Student: How does a binder grip a site where small hydrophobic side chains lie among charges and exposed backbone? The target is a HAD domain-containing protein from Agromyces, and the binder is a nanobody, numbered sequentially along its chain.

Target: MKLTRILLDIDGTLTSPGAASVWGGELQKATIFVAPYSRADEARIIVEWSPRAIDAIRRIAVRPDVAVAWFSTWGAQAHSVFAPLVGLPEIRYAVLPPNDPLAQTAAWKYVAIADEIFRGSPPLIVIDDRLDDSVLAGIRARAREFGSRFHVVRPDPMVGITPGEVDRITAWVERD

Starting nanobody: EVQLVESGGGLVQAGGSLRLSCVASGISISRRVMAWYRQPPGNERDWVATIYGGLTLYADSVKGRFTVSRDNAKNTLYLQMNSLEPEDTATYYCWDKLSDIWGQGTLVTVSS

The two are predicted to dock like this:
Amino acid sequence: MKLTRILLDIDGTLTSPGAASVWGGELQKATIFVAPYSRADEARIIVEWSPRAIDAIRRIAVRPDVAVAWFSTWGAQAHSVFAPLVGLPEIRYAVLPPNDPLAQTAAWKYVAIADEIFRGSPPLIVIDDRLDDSVLAGIRARAREFGSRFHVVRPDPMVGITPGEVDRITAWVERD
Amino acid sequence: EVQLVESGGGLVQAGGSLRLSCVASGISISRRVMAWYRQPPGNERDWVATIYGGLTLYADSVKGRFTVSRDNAKNTLYLQMNSLEPEDTATYYCWDKLSDIWGQGTLVTVSS
């Protein structure tokens, strides 16, 4: 079976303050302890998410024709903290972010995307609110060169992924 | 170190029923997307059913006849197969999506 690969970010995609405006219902929230690169002294953060957005992602992740991988600066905590918190299945990492926070602002995500395109003909979908259009142009050209289908979804970080964006992802998965 | 062991296969008459089991070790199936596939003789593996939590999905060819379920306490995945037809003859495999680990398979033969 051919698998569409999906690289999934967390912040600004699954955790956004405005998600209820597009999904309805109420946000869930939790306080968790993290060691973020920019807030080493702050042990506690509040995470908010729409259960309806998570349900839509869950339904994509269980599809037999889809392979989802974490693509987030949460690193190992995407698996150990975020997924169980919101009720997502265990999902592999595409690439773990560098330990050095300054290196996390480098091009590590773009290198990972290029590597995924180089490795295969199966479609690649990246869901991330902060990808740079100028770098993506080079990646799109590489995808055309290899005959690889490459799609990018860039949610508005104040809203996160929307029902319309989920429908578009599903349509891409269902198309060859 | 994920290991999946299928059992419960055998010879059955058309119209009969059979229940397959898949015992998992090295993982807790409660947080995994688990699936059944089958490989008919001389053909490729075909997706049969998927389960995660209360969410189940079925191939059109088995919908209404097959039921996937799990027992988290026994770390075991089940496939209840009813109204079996000769075209259901295949080796049935359990699959853990995250690890991409397959069991060794259990043969189901449906005679007419």

Tutor: It has to cover the greasy surface while satisfying the polar groups around it. All structures and binding outcomes here are computed, not measured. Each step is compared with the reference, the best design so far.

Student: If R32E and L55Y are made, does binding suffer?

Tutor: Yes, predicted binding suffers badly. In the reference, Arg32 in CDR1 forms a salt bridge with target Glu90, and Leu55 in CDR2 rests against target Arg59 and Val62. The variant has no reliable pose, but charge repulsion from Glu90 is a plausible cause.

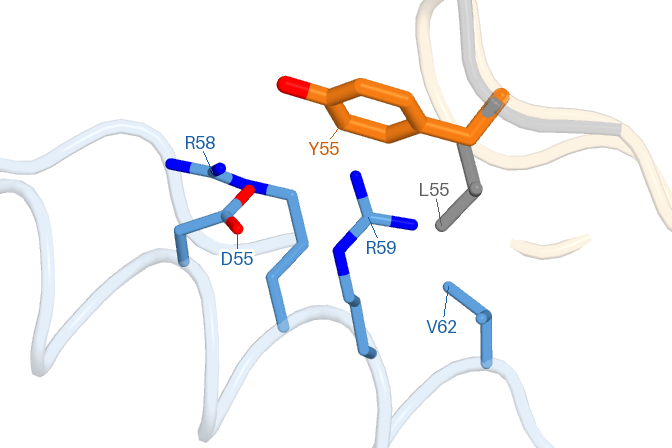
L55Y is overlaid on the reference pose near target Arg59 and Val62, with the old side chain gray, the new one orange and target residues blue. Here and below, any dashes link polar atoms that lie close in one sampled model; the text goes by what most predictions agree on, which may be fewer bonds.

Student: Where does R31S with K97T land relative to the reference?

Tutor: Far below it in the predictions, with no dependable placement. The nanobody's Arg31 makes a second salt bridge to target Glu90, while Lys97 in CDR3 hydrogen-bonds to the backbone of target Ala61, Arg63 and Val66. The short, neutral replacements probably cannot reproduce that network.

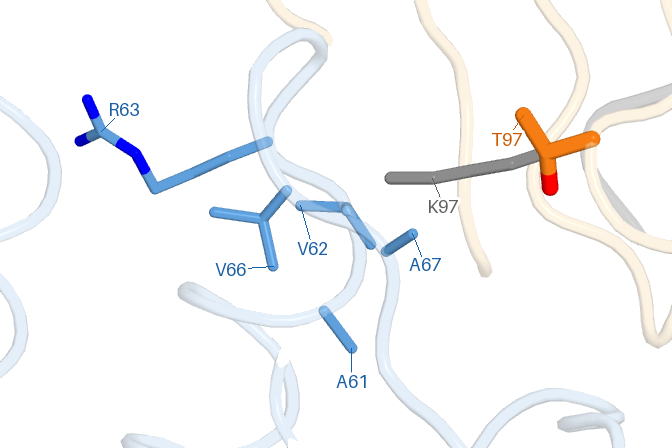
K97T is overlaid on the reference pose beside target Ala61, Arg63 and Val66.

Student: Does R31Q with D100Y help or hurt?

Tutor: It hurts predicted binding greatly. Glutamine lacks the charge that pairs with target Glu90, and tyrosine adds bulk in CDR3, where Asp100 has no lasting contact. With the pose uncertain, either could be responsible.

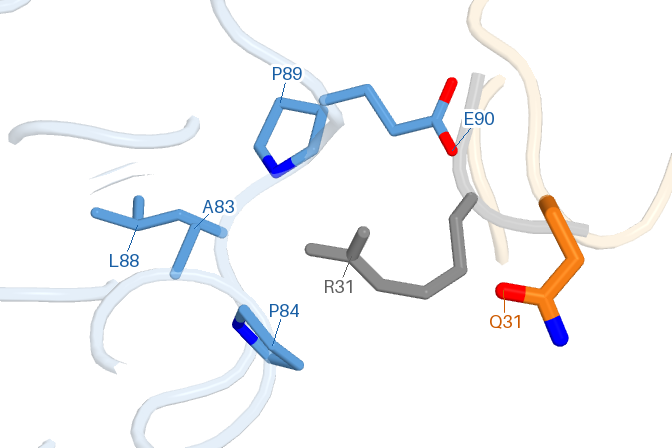
R31Q is shown with target Pro84 and Glu90.

Student: Is R32P with Y52P a neutral change?

Tutor: No, it is predicted to be very detrimental, and no clear pose emerges. Tyr52 in CDR2 nestles among target Arg58, Val62, Leu88 and Pro89, hydrogen-bonding to the backbone of Gly87 and Leu88. The prolines remove that ring and the nanobody's Arg32 charge, and may distort both loops.

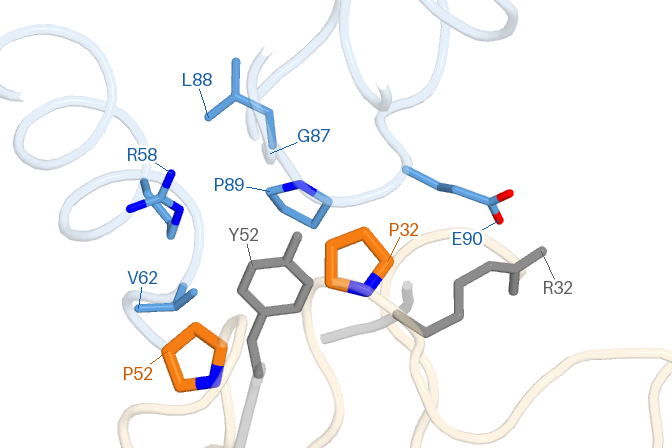
Y52P and R32P are overlaid on the reference pose near target Val62, Pro89 and Glu90.

Student: Can Y52L with L55Y out-bind the reference?

Tutor: No, it is expected to fall far short. Both original side chains touch target Val62, and swapping them leaves no convincing pose. Perhaps the ring's location matters more than the loop's overall hydrophobicity.

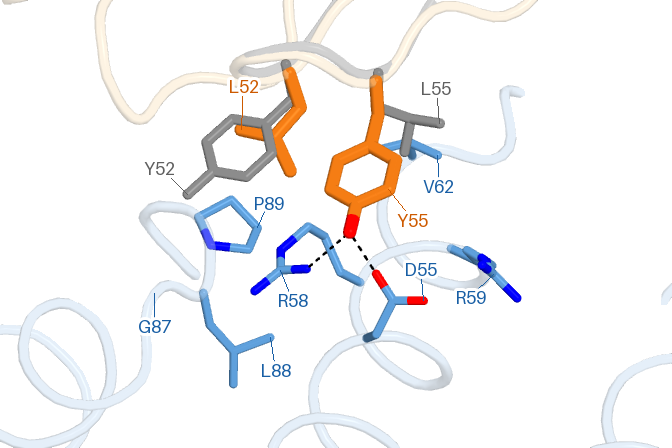
Y52L and L55Y are shown with target Arg58, Arg59 and Val62.

Student: Is R31P with Y52A going to bind worse?

Tutor: Yes, much worse by prediction. Proline lacks both the charge and the backbone NH that the nanobody's Arg31 can offer target Glu90, and alanine probably leaves the ring's niche empty. There is no trustworthy pose to confirm this.

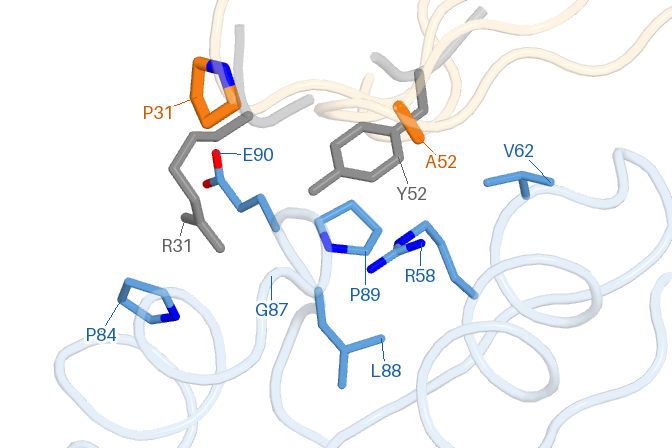
Y52A and R31P are shown with target Val62, Pro89 and Glu90.

Student: Would binding suffer with Y52F and L98F?

Tutor: No, predicted binding improves greatly, and this becomes the reference. Phe52 keeps tyrosine's packing without its hydrogen bonds. In CDR3, Phe98 retains leucine's contacts with target Glu90, Ile91 and Arg92, reaches His79, and hydrogen-bonds through its own backbone to Arg92. The nanobody's Thr50 also meets target Val62. Broader packing may explain the gain, though neither mutation is tested alone.

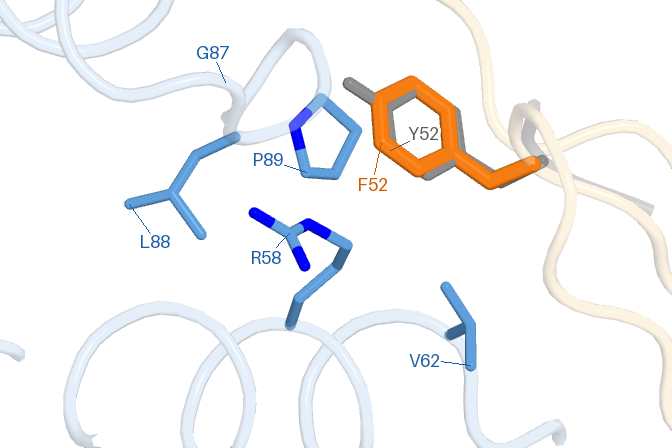
Y52F is shown with target Arg58, Val62, Leu88 and Pro89.

Student: Where does F52W with F98V land?

Tutor: Far below the new reference in computed binding, without a settled pose. Tryptophan may crowd the niche between target Val62 and Pro89, while valine is probably too short to reach target His79.

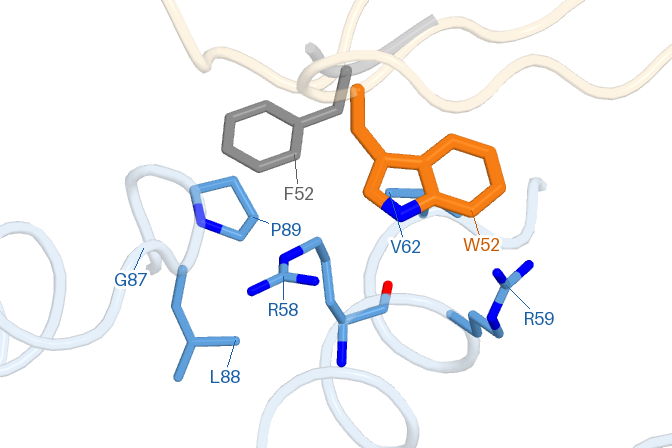
F52W is overlaid on the reference pose among target Arg58, Val62 and Pro89.

Student: Do V33F and K97Y help or hurt?

Tutor: They hurt severely in the predictions, and the placement is unclear. Val33 in CDR1 fits against target Val62 and Pro89, where a ring may be too large. Tyrosine's single hydroxyl is unlikely to replace lysine's ammonium group in bonding to the target backbone.

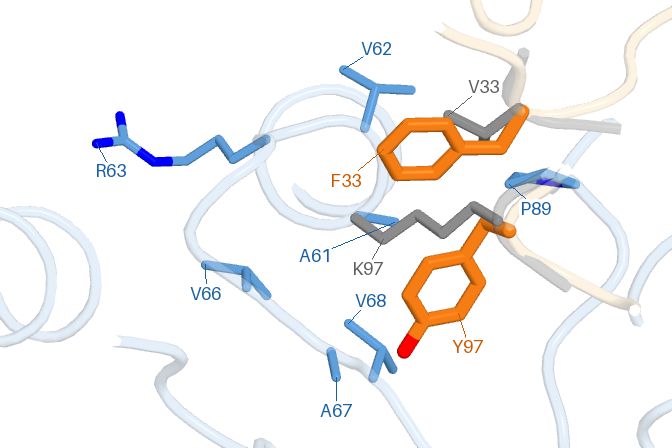
K97Y and V33F are overlaid on the reference pose near target Ala61, Val62, Val66 and Pro89.

Student: Is G53R with L55I neutral for binding?

Tutor: No, it is predicted to be beneficial, and both mutations carry forward. In CDR2, Arg53 grazes target Gly87, where glycine has no stable contact. Ile55 keeps target Arg58 and Arg59 but loses Val62, and the nanobody's Arg31 leaves target Pro84. These contacts don't readily explain the gain.

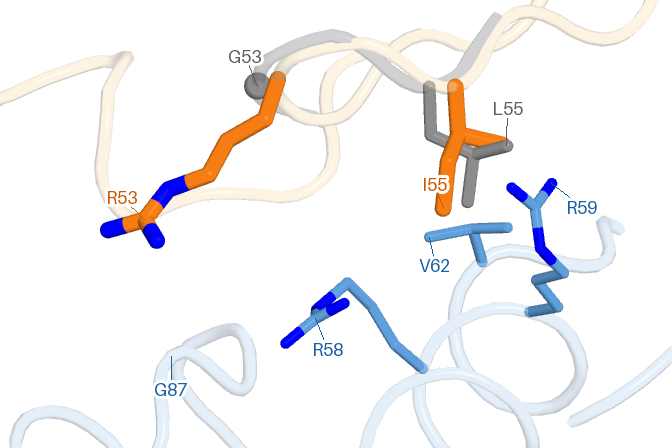
L55I and G53R are shown with target Arg58, Arg59, Val62 and Gly87.

Student: Can L57W with F98R out-bind that reference?

Tutor: No, its modelled binding falls short, and the pose changes. Leu57 in CDR2 touches target Val62, whereas Trp57 lies against target Tyr110, Val111 and Val135. Arg98 holds none of phenylalanine's contacts, perhaps because positive charge is unwelcome beside target Arg92.

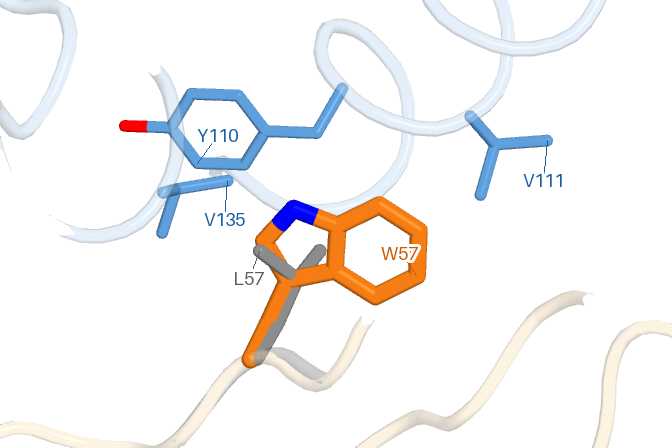
L57W is shown with target Tyr110, Val111 and Val135, with the old binder overlaid on the new pose.

Student: Is T50D with K97N going to bind worse?

Tutor: Yes, far worse by prediction, with no reliable pose. Aspartate would put a charge where CDR2's Thr50 meets hydrophobic target Val62. Asparagine probably cannot reach the target backbone as lysine does.

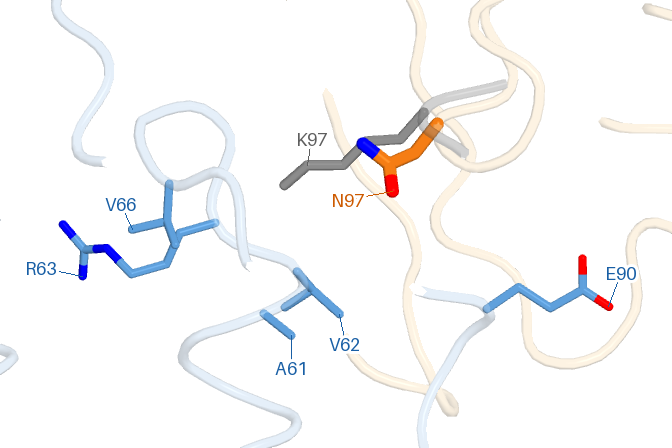
K97N is overlaid on the reference pose beside target Ala61, Arg63 and Val66.

Student: If L57Y and D100E are made, does binding suffer?

Tutor: No, predicted binding improves greatly, giving a new reference. Tyr57 keeps leucine's contact with target Val62, extends over Arg63 and Pro64, and hydrogen-bonds to the backbone of Arg59. The nanobody's Ile55 regains target Val62, and its Arg53 bonds to the backbone of target Gly87, despite lying near the target's like-charged Arg58. Glu100 loses aspartate's faint touch on target Arg92, so tyrosine seems the likelier contributor, though it isn't isolated.

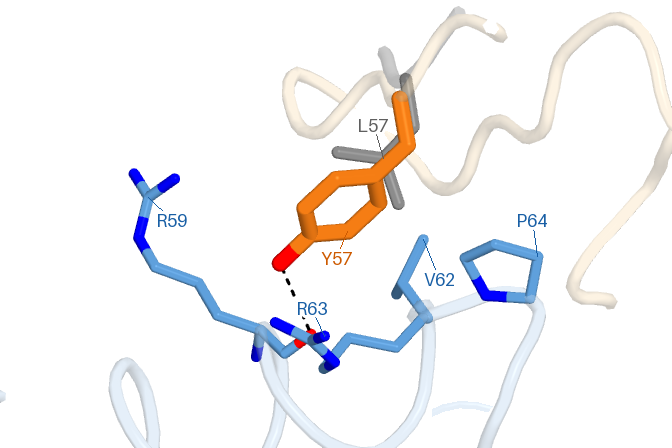
L57Y is shown with target Arg59, Val62, Arg63 and Pro64.

Student: Where does R31S with I55P land?

Tutor: Far below the reference in predicted binding. The nanobody's Arg31 by now lacks its salt bridge, and Ser31 preserves its remaining contacts with target Glu90 while adding a hydrogen bond. Pro55, however, loses target Arg58, Arg59 and Val62, and the nanobody's Thr50 and Tyr57 shed contacts too. That suggests a disturbed CDR2.

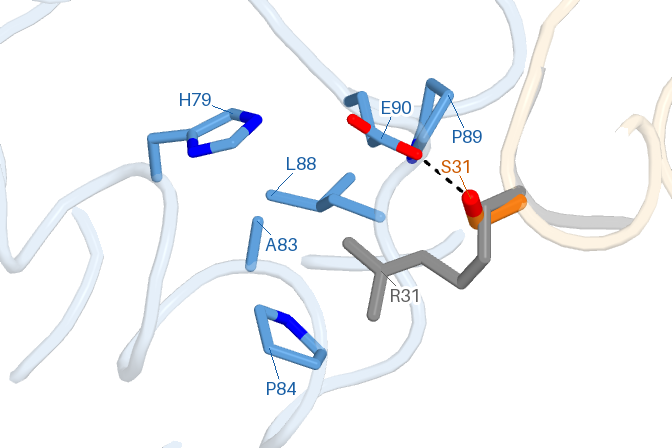
R31S is shown with target Pro84, Pro89 and Glu90.

Student: Does Y57L with F98P help or hurt?

Tutor: It hurts modelled binding greatly. Of the two rings' partners, Leu57 keeps only target Val62 and Pro98 only target Glu90. Both positions lose their hydrogen bonds, as does the nanobody's Arg53. Leucine has no hydroxyl and proline no backbone NH, which may account for part of the loss.

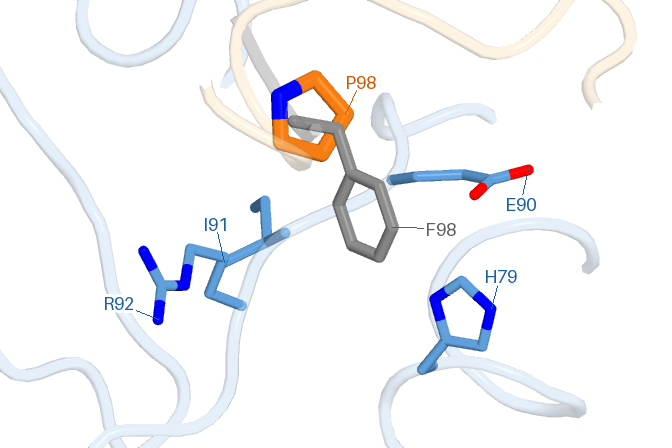
F98P is shown with target His79, Glu90, Ile91 and Arg92.

Student: Which design comes out best overall?

Tutor: The one carrying Y52F, G53R, L55I, L57Y, L98F and D100E. It is predicted to bind far better than the start, with a confidently modelled interface.

Final nanobody: EVQLVESGGGLVQAGGSLRLSCVASGISISRRVMAWYRQPPGNERDWVATIFRGITYYADSVKGRFTVSRDNAKNTLYLQMNSLEPEDTATYYCWDKFSEIWGQGTLVTVSS

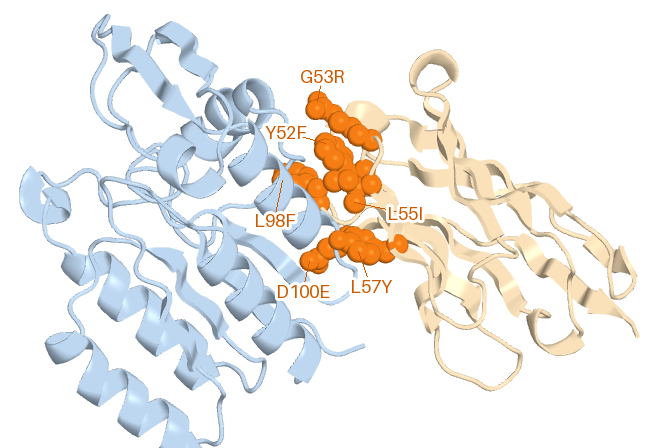
The final complex shows the target in pale blue and the binder in pale orange, with side chains that differ from the start as orange spheres.

Student: So what does this target want from a binder?

Tutor: The predictions favor hydrophobic cover around target Val62, supplied by the nanobody's Val33, Thr50, Phe52, Ile55 and Tyr57, with framework Trp47 against target Met1 and Pro64. Aromatic rings suit three binder positions: phenylalanine at 52, where the hydroxyl appears dispensable, tyrosine at 57, which also bonds to target backbone, and phenylalanine at 98, beside target His79 and Arg92. For polar contacts, they favor keeping Arg31 and Arg32 at target Glu90, and Lys97 reaching the target backbone.

They disfavor designs with proline in the contacting loops, acids at binder positions 32 or 50, extra bulk at 33 or 52, or a replacement for Lys97. Since the mutations come in pairs, each single-position preference remains an inference.